# Editing a minibinder against a Mycoplasma EIIA protein

The starting design was a 65-residue minibinder that rested one loop and its third helix against the ascorbate-specific PTS system EIIA component of Mycoplasma pneumoniae.

Target sequence: MTKLDFKAVLKQHHTVRLHQTAQDWKQAIQLCIHPLIAAKLVQPAYFDDILKSVAQYGPYFIIAENVAMPHAQNNGTVQQNCFSLVTLKEPVYFDNDPRPVRLLIGLAATSAAIHTTEALPQIAALVEDTQVVKDLLDCCDETSLFAVIDRVNLHKYLT

Starting binder sequence: MLSKEKFLKLGKLALEKYPSFFGPLEEEEIENFDDYVEDNPEQVKIVLKMLYALNEEFREEFEEE

Modelled complex:
């Protein structure tokens, strides 16, 4: 059984979008999720589920300085475990929340167990170092982006 | 090393304030979270390690003794 691999998914499904512009947080989430929909990794309703969760609970997926991890429950809408990575030229803000977000890592996991034990550990390892996040935000192409990712031990929190 | 009591307290705090770190648990798992922690201690441990690394406010909770 092949374990979920952050870098491999981004390359295989072409789900990286750098230096994007979003007018608001909804567009920022759309930038994250649309590539997953286009690749048929999730159904369109997955995007709507994320918006509903933000409306109910606020931006529960801001996980580190400048970093959000948009995701929702798998209500039959996640076809396979996947990631996207979006960087913004300018930050977006969620309603009534002063925390800026420029790096969004879209996440769709088929189960909570995969989310917790395979997906989030790789994202956490990537973004825990604020210098790595700054370097990711500065990348203008995928070659430089993957070079930054390669500097990080993405398996740090995997058992 | 955390006591069993503190481990459970931190797990509950993590679920309450940082639920994105557990992913979308089923409602029954949320309602019976003590059992979830007992059945899945390594998953909870990983969540706490990641929160310790990422979140200064959570680190302060670890250090309260």
């Amino acid at each position: 059984m092949t374990k979920l691999d952050f870098k491999a998914v981004l390359k295989q499904h072409h789900t990286v979008r750098l230096h994007q512009t979003a007018q608001d947080w909804k567009q920022a989430i759309q930038l994250c999720i649309h590539p997953l929909i286009a690749a048929k990794l999730v159904q369109p309703a997955y995007f709507d589920d994320i918006l509903k969760s933000v409306a109910q609970y606020g931006p529960y997926f801001i996980i580190a300085e400048n970093v959000a991890m948009p995701h929702a429950q798998n209500n039959g809408t996640v076809q396979q475990n996947c990631f996207s990575l979006v960087t913004l030229k300018e930050p977006v803000y969620f309603d009534n929340d002063p925390r800026p977000v420029r790096l969004l890592i879209g996440l769709a996991a088929t189960s909570a167990a995969i989310h917790t034990t395979e997906a989030l550990p790789q994202i956490a390892a990537l973004v825990e170092d604020t210098q790595v996040v700054k370097d990711l935000l500065d990348c203008c192409d995928e070659t430089s982006l993957f070079a930054v990712i390669d500097r990080v031990n993405l398996h740090k929190y995997l058992t | 090393m955390l006591s069993k009591e503190k481990f459970l307290k931190l797990g509950k705090l993590a679920l309450e304030k940082y639920p994105s770190f557990f992913g979308p648990l089923e409602e029954e798992e949320i309602e019976n979270f003590d059992d979830y922690v007992e059945d899945n201690p390594e998953q909870v441990k990983i969540v706490l390690k990641m929160l310790y690394a990422l979140n200064e406010e959570f680190r302060e909770e670890f250090e309260e003794e």

In the binder's loop, Ser20 hydrogen-bonded to the target's Tyr60 backbone, Phe21 lay against target Ile63 and Leu120, and the Phe22 backbone bonded to target Thr116. From the helix, Met50 and Leu54 covered a largely nonpolar target surface around Leu120, Pro121, Ala124 and Val127. All structures and effects on binding described here were computed, not measured.

## p.Ile46Tyr

Binder Ile46, in the third helix, touched target Thr159. With tyrosine there, predicted binding was weaker, so the starting design remained the parent, the base for further edits. The ring reached target Thr116, Thr117 and Pro121, and the residue hydrogen-bonded to Thr159, but binder Ser20 and Phe21 lost contacts. The added bulk may have unsettled the loop.

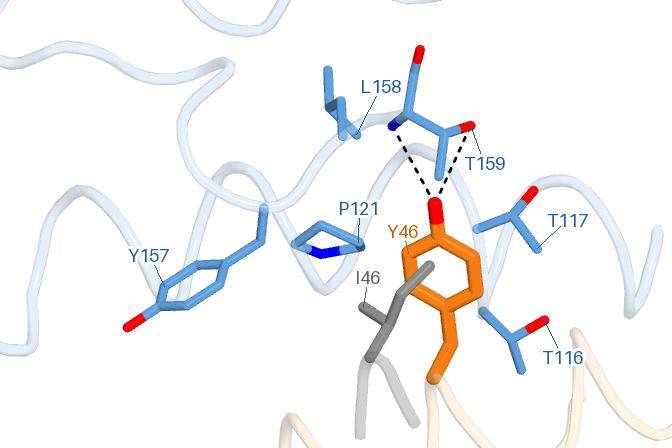
p.Ile46Tyr, with the old side chain gray, the new one orange, and target residues including Thr116, Pro121 and Thr159 blue. In every panel, a dashed line is a polar contact in that particular model; the discussion ignores those that don't recur across predictions.

## p.Phe21Tyr/p.Gln43Glu/p.Met50Leu/p.Leu54Asn

Binder Phe21, Met50 and Leu54 supplied much of the nonpolar contact, while Gln43 met target Thr117. Replacing all four weakened predicted binding, and the mutant was dropped. Tyr21 lost target Ile63, Leu50 lost target Ala124, and Asn54 only grazed the surface. Polar groups at 21 and 54 plausibly suited this patch poorly, though neither was tested alone.

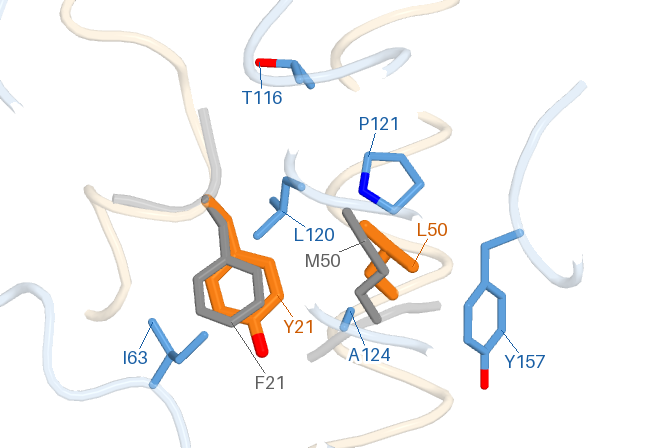
p.Met50Leu and p.Phe21Tyr with target Ile63, Leu120, Pro121 and Ala124.

## p.Phe22His/p.Gln43Asp

Binder Phe22 bonded to target Thr116 through its backbone, and Gln43 rested on target Thr117. Predicted binding hardly moved, and the parent stayed. His22 preserved the bond, which needs no particular side chain. The shorter Asp43 made only faint contact, suggesting that Gln43 had contributed little.

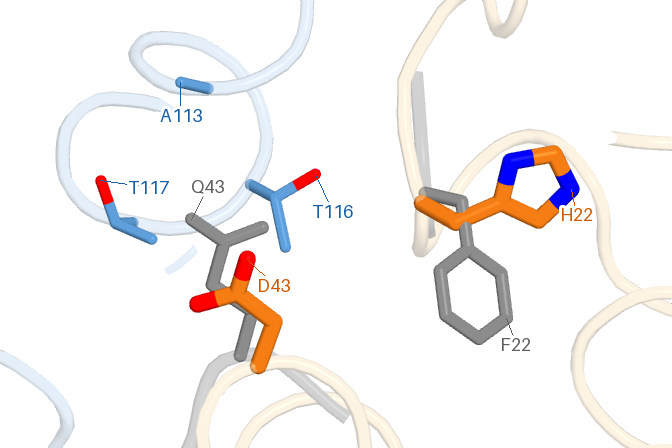
p.Phe22His and p.Gln43Asp with target Ala113, Thr116 and Thr117.

## p.Phe21His/p.Pro24Leu/p.Gln43Ser/p.Lys49Tyr

In the loop, Phe21 touched target Ile63 and Leu120, and Pro24 touched target Gln73 and Ala112. Helix residues Gln43 and Lys49 met target Thr117 and Tyr157, respectively. This mutant was predicted to bind more weakly and was set aside. It could not be placed reliably on the target, so no contacts explain the loss.

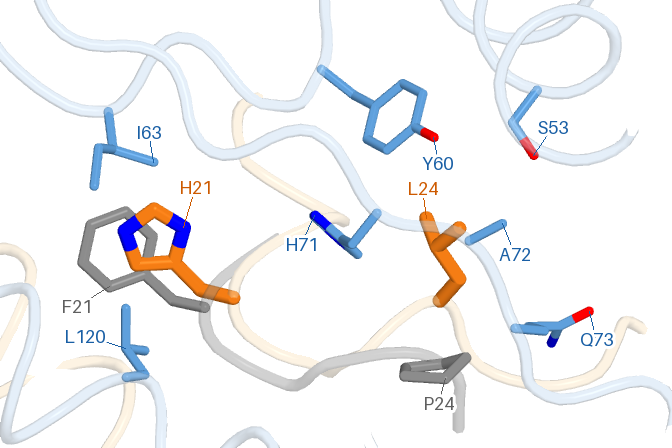
p.Pro24Leu and p.Phe21His with target Tyr60, Ile63, Gln73 and Leu120.

## p.Ile46Leu/p.Leu54Arg

Binder Ile46 touched target Thr159, and Leu54 covered target Ala124, Val127 and Glu128. The pair left predicted binding about the same and was not kept. The binder shifted, bringing Leu46 onto target Leu120 and Pro121, and Arg54 alongside target Ile62 through Glu65. These new contacts may have offset those given up.

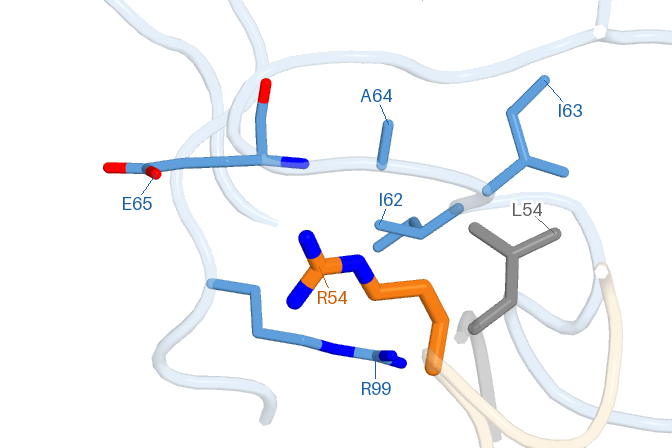
p.Leu54Arg with target Ile62 through Glu65 and Arg99, the old binder overlaid on the new pose.

## p.Pro24Tyr/p.Met50Leu

Loop residue Pro24 lay against target Gln73 and Ala112, while Met50 spanned target Leu120, Pro121, Ala124 and Tyr157. Predicted binding was stronger, and this mutant became the parent. Tyr24 hydrogen-bonded to target Ser53 and Tyr60 and nestled against His71, Ala72 and Gln73. Leu50 kept methionine's partners, so the likelier contributor was tyrosine, offering both a ring and a hydroxyl to a partly polar site.

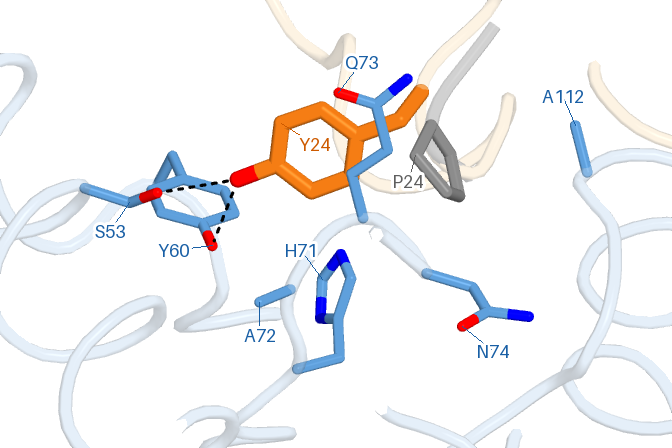
p.Pro24Tyr with target Ser53, Tyr60, His71 and Gln73.

## p.Lys45Asp

Lys45, in the binder's third helix, had no lasting contact with the target. Reversing its charge made no appreciable difference to predicted binding, and lysine was retained. Asp45 found no partner either, which probably explains the indifference.

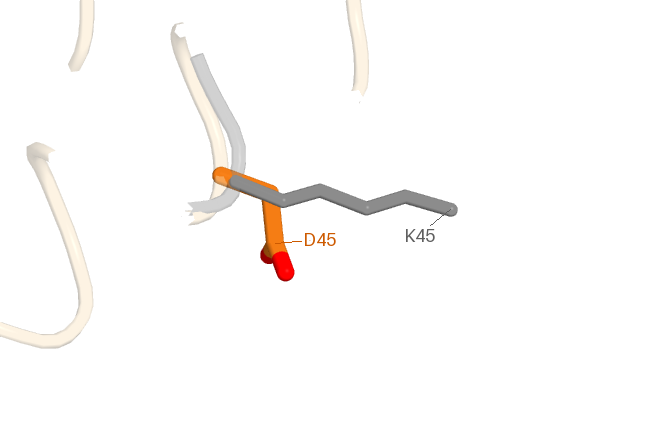
p.Lys45Asp, with no target residue near enough to draw.

## p.Gly23His/p.Ala53Lys

Binder Gly23 skimmed target Ala112, His115 and Thr116, and binder Ala53 leaned on target Tyr157. Predicted binding became far weaker, and the parent stood. No dependable placement emerged. Crowding at either small residue, or loss of glycine's backbone freedom, is a possible but unconfirmed cause.

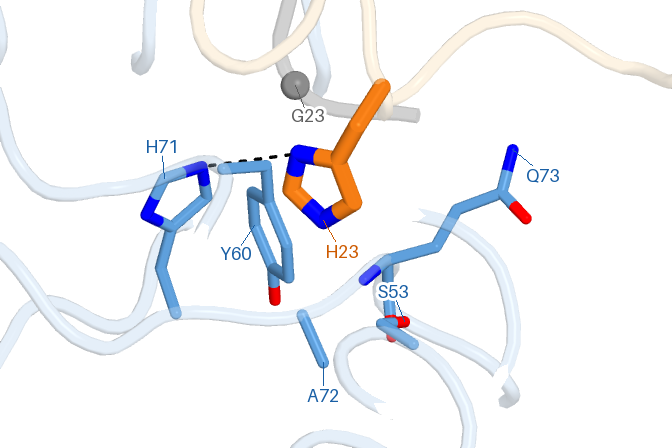
p.Gly23His with target Tyr60, His71 and Gln73, the old binder overlaid on the new pose.

## p.Tyr24Pro/p.Gln43Arg/p.Ile46Lys/p.Leu50Met

Binder Tyr24 bonded to target Ser53 and Tyr60, and Leu50 covered the patch around target Leu120. Binder Ile46 rested on target Thr116 and Thr117, which Gln43 only brushed. Weaker predicted binding ruled this mutant out. Arg43 gained contact and Lys46 bonded to the target's Leu158 backbone, but Pro24 lacked tyrosine's hydrogen bonds, a loss that may have outweighed those gains.

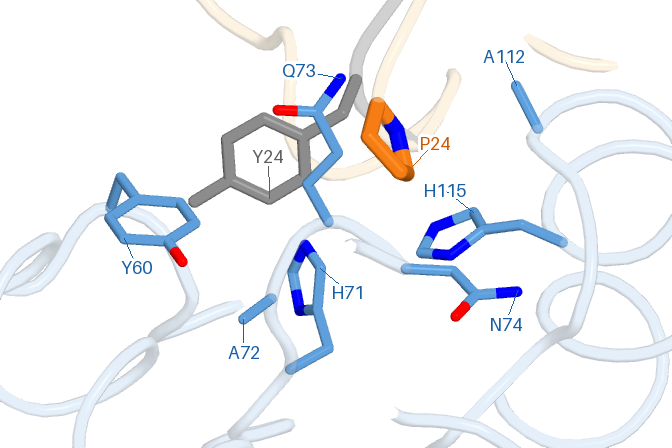
p.Tyr24Pro with target Tyr60, His71, Gln73 and Ala112.

## p.Gln43Glu/p.Ile46Leu

These binder helix neighbors faced target Thr116 and Thr117, Gln43 loosely and Ile46 more closely. Predicted binding was essentially unchanged, so neither edit was carried forward. Both new residues touched target Thr117, apparently an even trade.

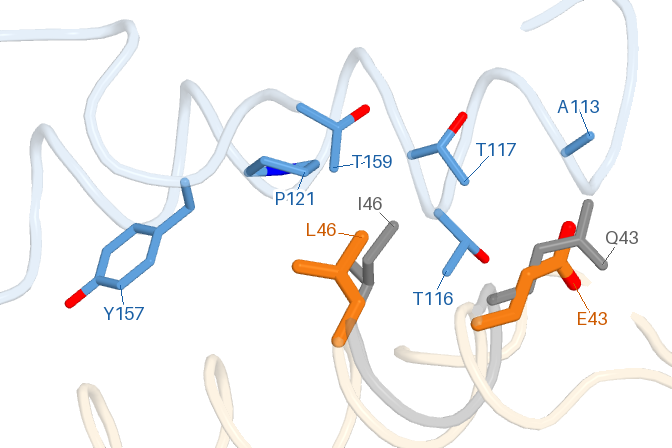
p.Ile46Leu and p.Gln43Glu with target Ala113, Thr116, Thr117 and Pro121.

## p.Tyr24Pro/p.Ile46Val

Binder Tyr24 occupied the site beside target Ser53 and Tyr60, and Ile46 touched target Thr116 and Thr117. The edits weakened predicted binding and were discarded. Pro24 reached only target Ala72 and Gln73, and Val46 only target Thr116. A second loss involving proline pointed to tyrosine's value in this parent, although the smaller valine may have shared the blame.

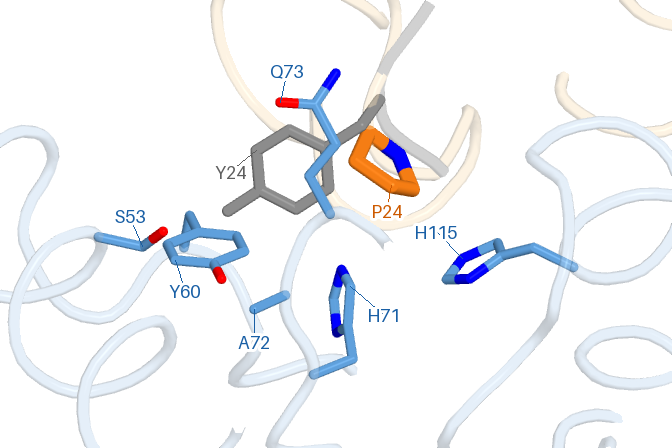
p.Tyr24Pro with target Ser53, Tyr60, Ala72 and Gln73.

## p.Ile30Val/p.Phe33Pro/p.Ile46Leu/p.Glu65Gln

Binder Ile46 contacted target Thr116 and Thr117, whereas loop residue Ile30, second-helix Phe33 and terminal Glu65 had no steady target partners. Together the edits strengthened predicted binding, giving a new parent. Leu46 met target Thr117 and Pro121. Binder Leu25 gained target Tyr57, Tyr60 and Gln73, while Tyr24 let go of target Tyr60 and His71. Since earlier Leu46 mutants had been neutral, Val30 or Pro33 may have helped indirectly by reshaping the loop.

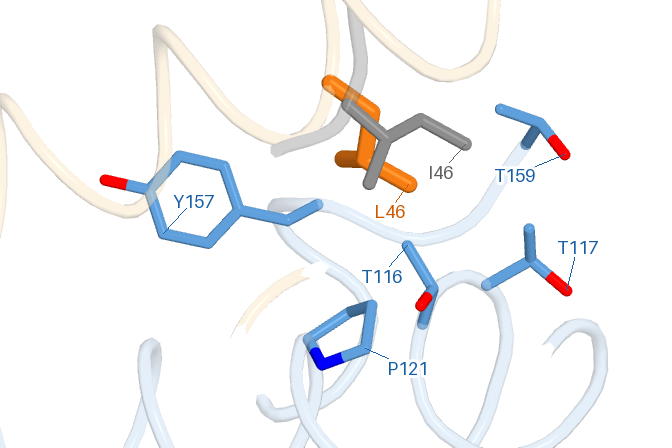
p.Ile46Leu with target Thr116, Thr117, Pro121 and Tyr157.

## p.Glu5Lys/p.Ser20Ala/p.Glu29Lys/p.Asp35Glu

Binder Ser20 hydrogen-bonded to the target's Tyr60 backbone and Glu29 to target Gln73, while Glu5 and Asp35 lay outside the interface. Predicted binding held about level, and the parent was kept. Both side-chain bonds disappeared, but Ala20 rested on target Tyr60 and Phe61. New backbone bonds from binder Gly23 to target His71 and His115 perhaps compensated.

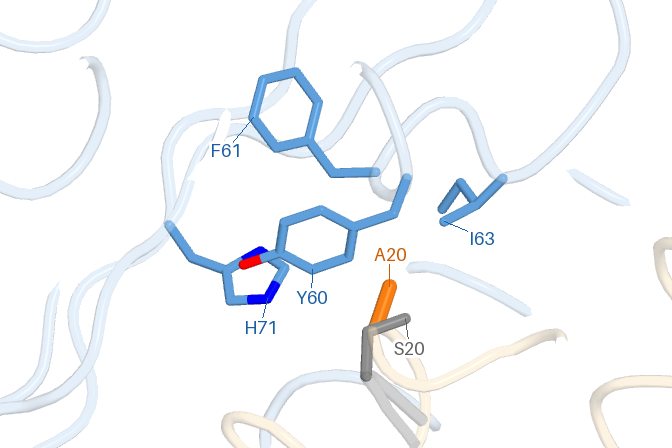
p.Ser20Ala with target Tyr60, Phe61, Ile63 and His71.

## p.Leu25Tyr

In the binder's loop, Leu25 touched target Ser53, Tyr57, Tyr60 and Gln73. Tyrosine made predicted binding slightly stronger and was adopted. It kept those partners, added target Ala72, and hydrogen-bonded to target Ser53 and the Gln73 backbone. The gain may have been small because leucine already provided much of the packing.

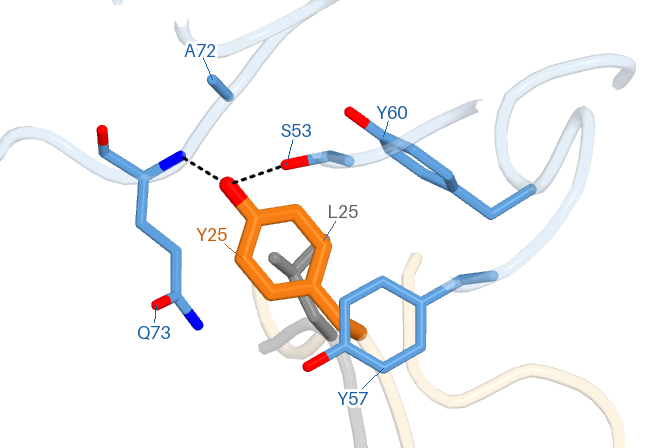
p.Leu25Tyr with target Ser53, Tyr57, Tyr60, Ala72 and Gln73.

## p.Gln43Glu/p.Leu50Met

Binder Gln43 touched target Thr116, and Leu50 lay on target Leu120, Pro121 and Tyr157. Stronger predicted binding followed, and both edits were kept. Glu43 stayed on target Thr116, while Met50 also reached target Ala124. Binder Leu46 and Leu54 gained target Tyr157 and Ala64, respectively. The longer, flexible methionine may have fitted this parent better, but its effect was not separated from glutamate's.

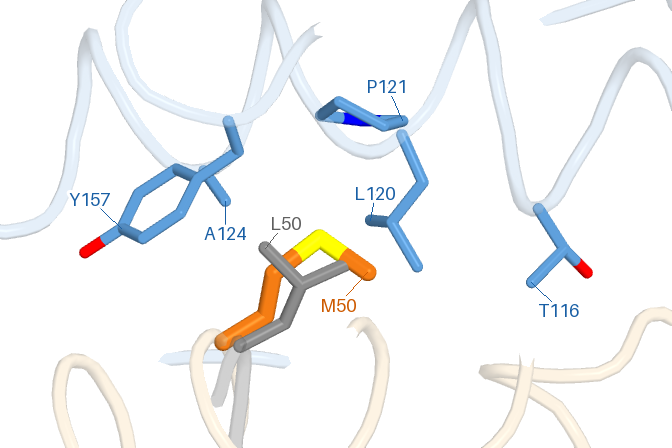
p.Leu50Met with target Leu120, Pro121, Ala124 and Tyr157.

## The final design and what the predictions favor

That last mutant was the best overall, with a confidently modelled interface and far stronger predicted binding than the start. It carried p.Pro24Tyr/p.Leu25Tyr/p.Ile30Val/p.Phe33Pro/p.Gln43Glu/p.Ile46Leu/p.Glu65Gln.

Final binder sequence: MLSKEKFLKLGKLALEKYPSFFGYYEEEEVENPDDYVEDNPEEVKLVLKMLYALNEEFREEFEEQ

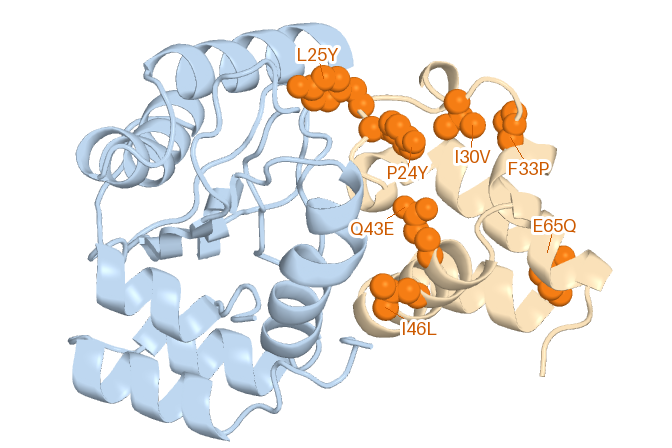
The final complex, with the target pale blue, the binder pale orange, and side chains that differ from the start as orange spheres.

The predictions favor a binder loop that offers an aromatic, hydrogen-bonding side chain to target Ser53, Tyr60 and Gln73. Binder Tyr24 first filled that role, but Tyr25 held it in the end, when Tyr24 was no longer among the main contacts. The loop also appears to need a nonpolar Phe21 against target Ile63 and Leu120, small residues at 20 and 23, and a backbone free to bond to target Gln73, His115 and Thr116.

On the binder's helix, they favor medium-sized nonpolar side chains, Leu46, Met50 and Leu54, over the target surface from Thr117 to Glu128 and around Tyr157. Binder position 43 accommodated glutamate, and 45 tolerated either charge.

They argue against tyrosine at binder position 46, despite its extra contacts. More tentatively, because these edits came in groups, they disfavor more polar residues at 21, asparagine at 54, a return to proline at 24, and especially enlarging Gly23 and Ala53 together.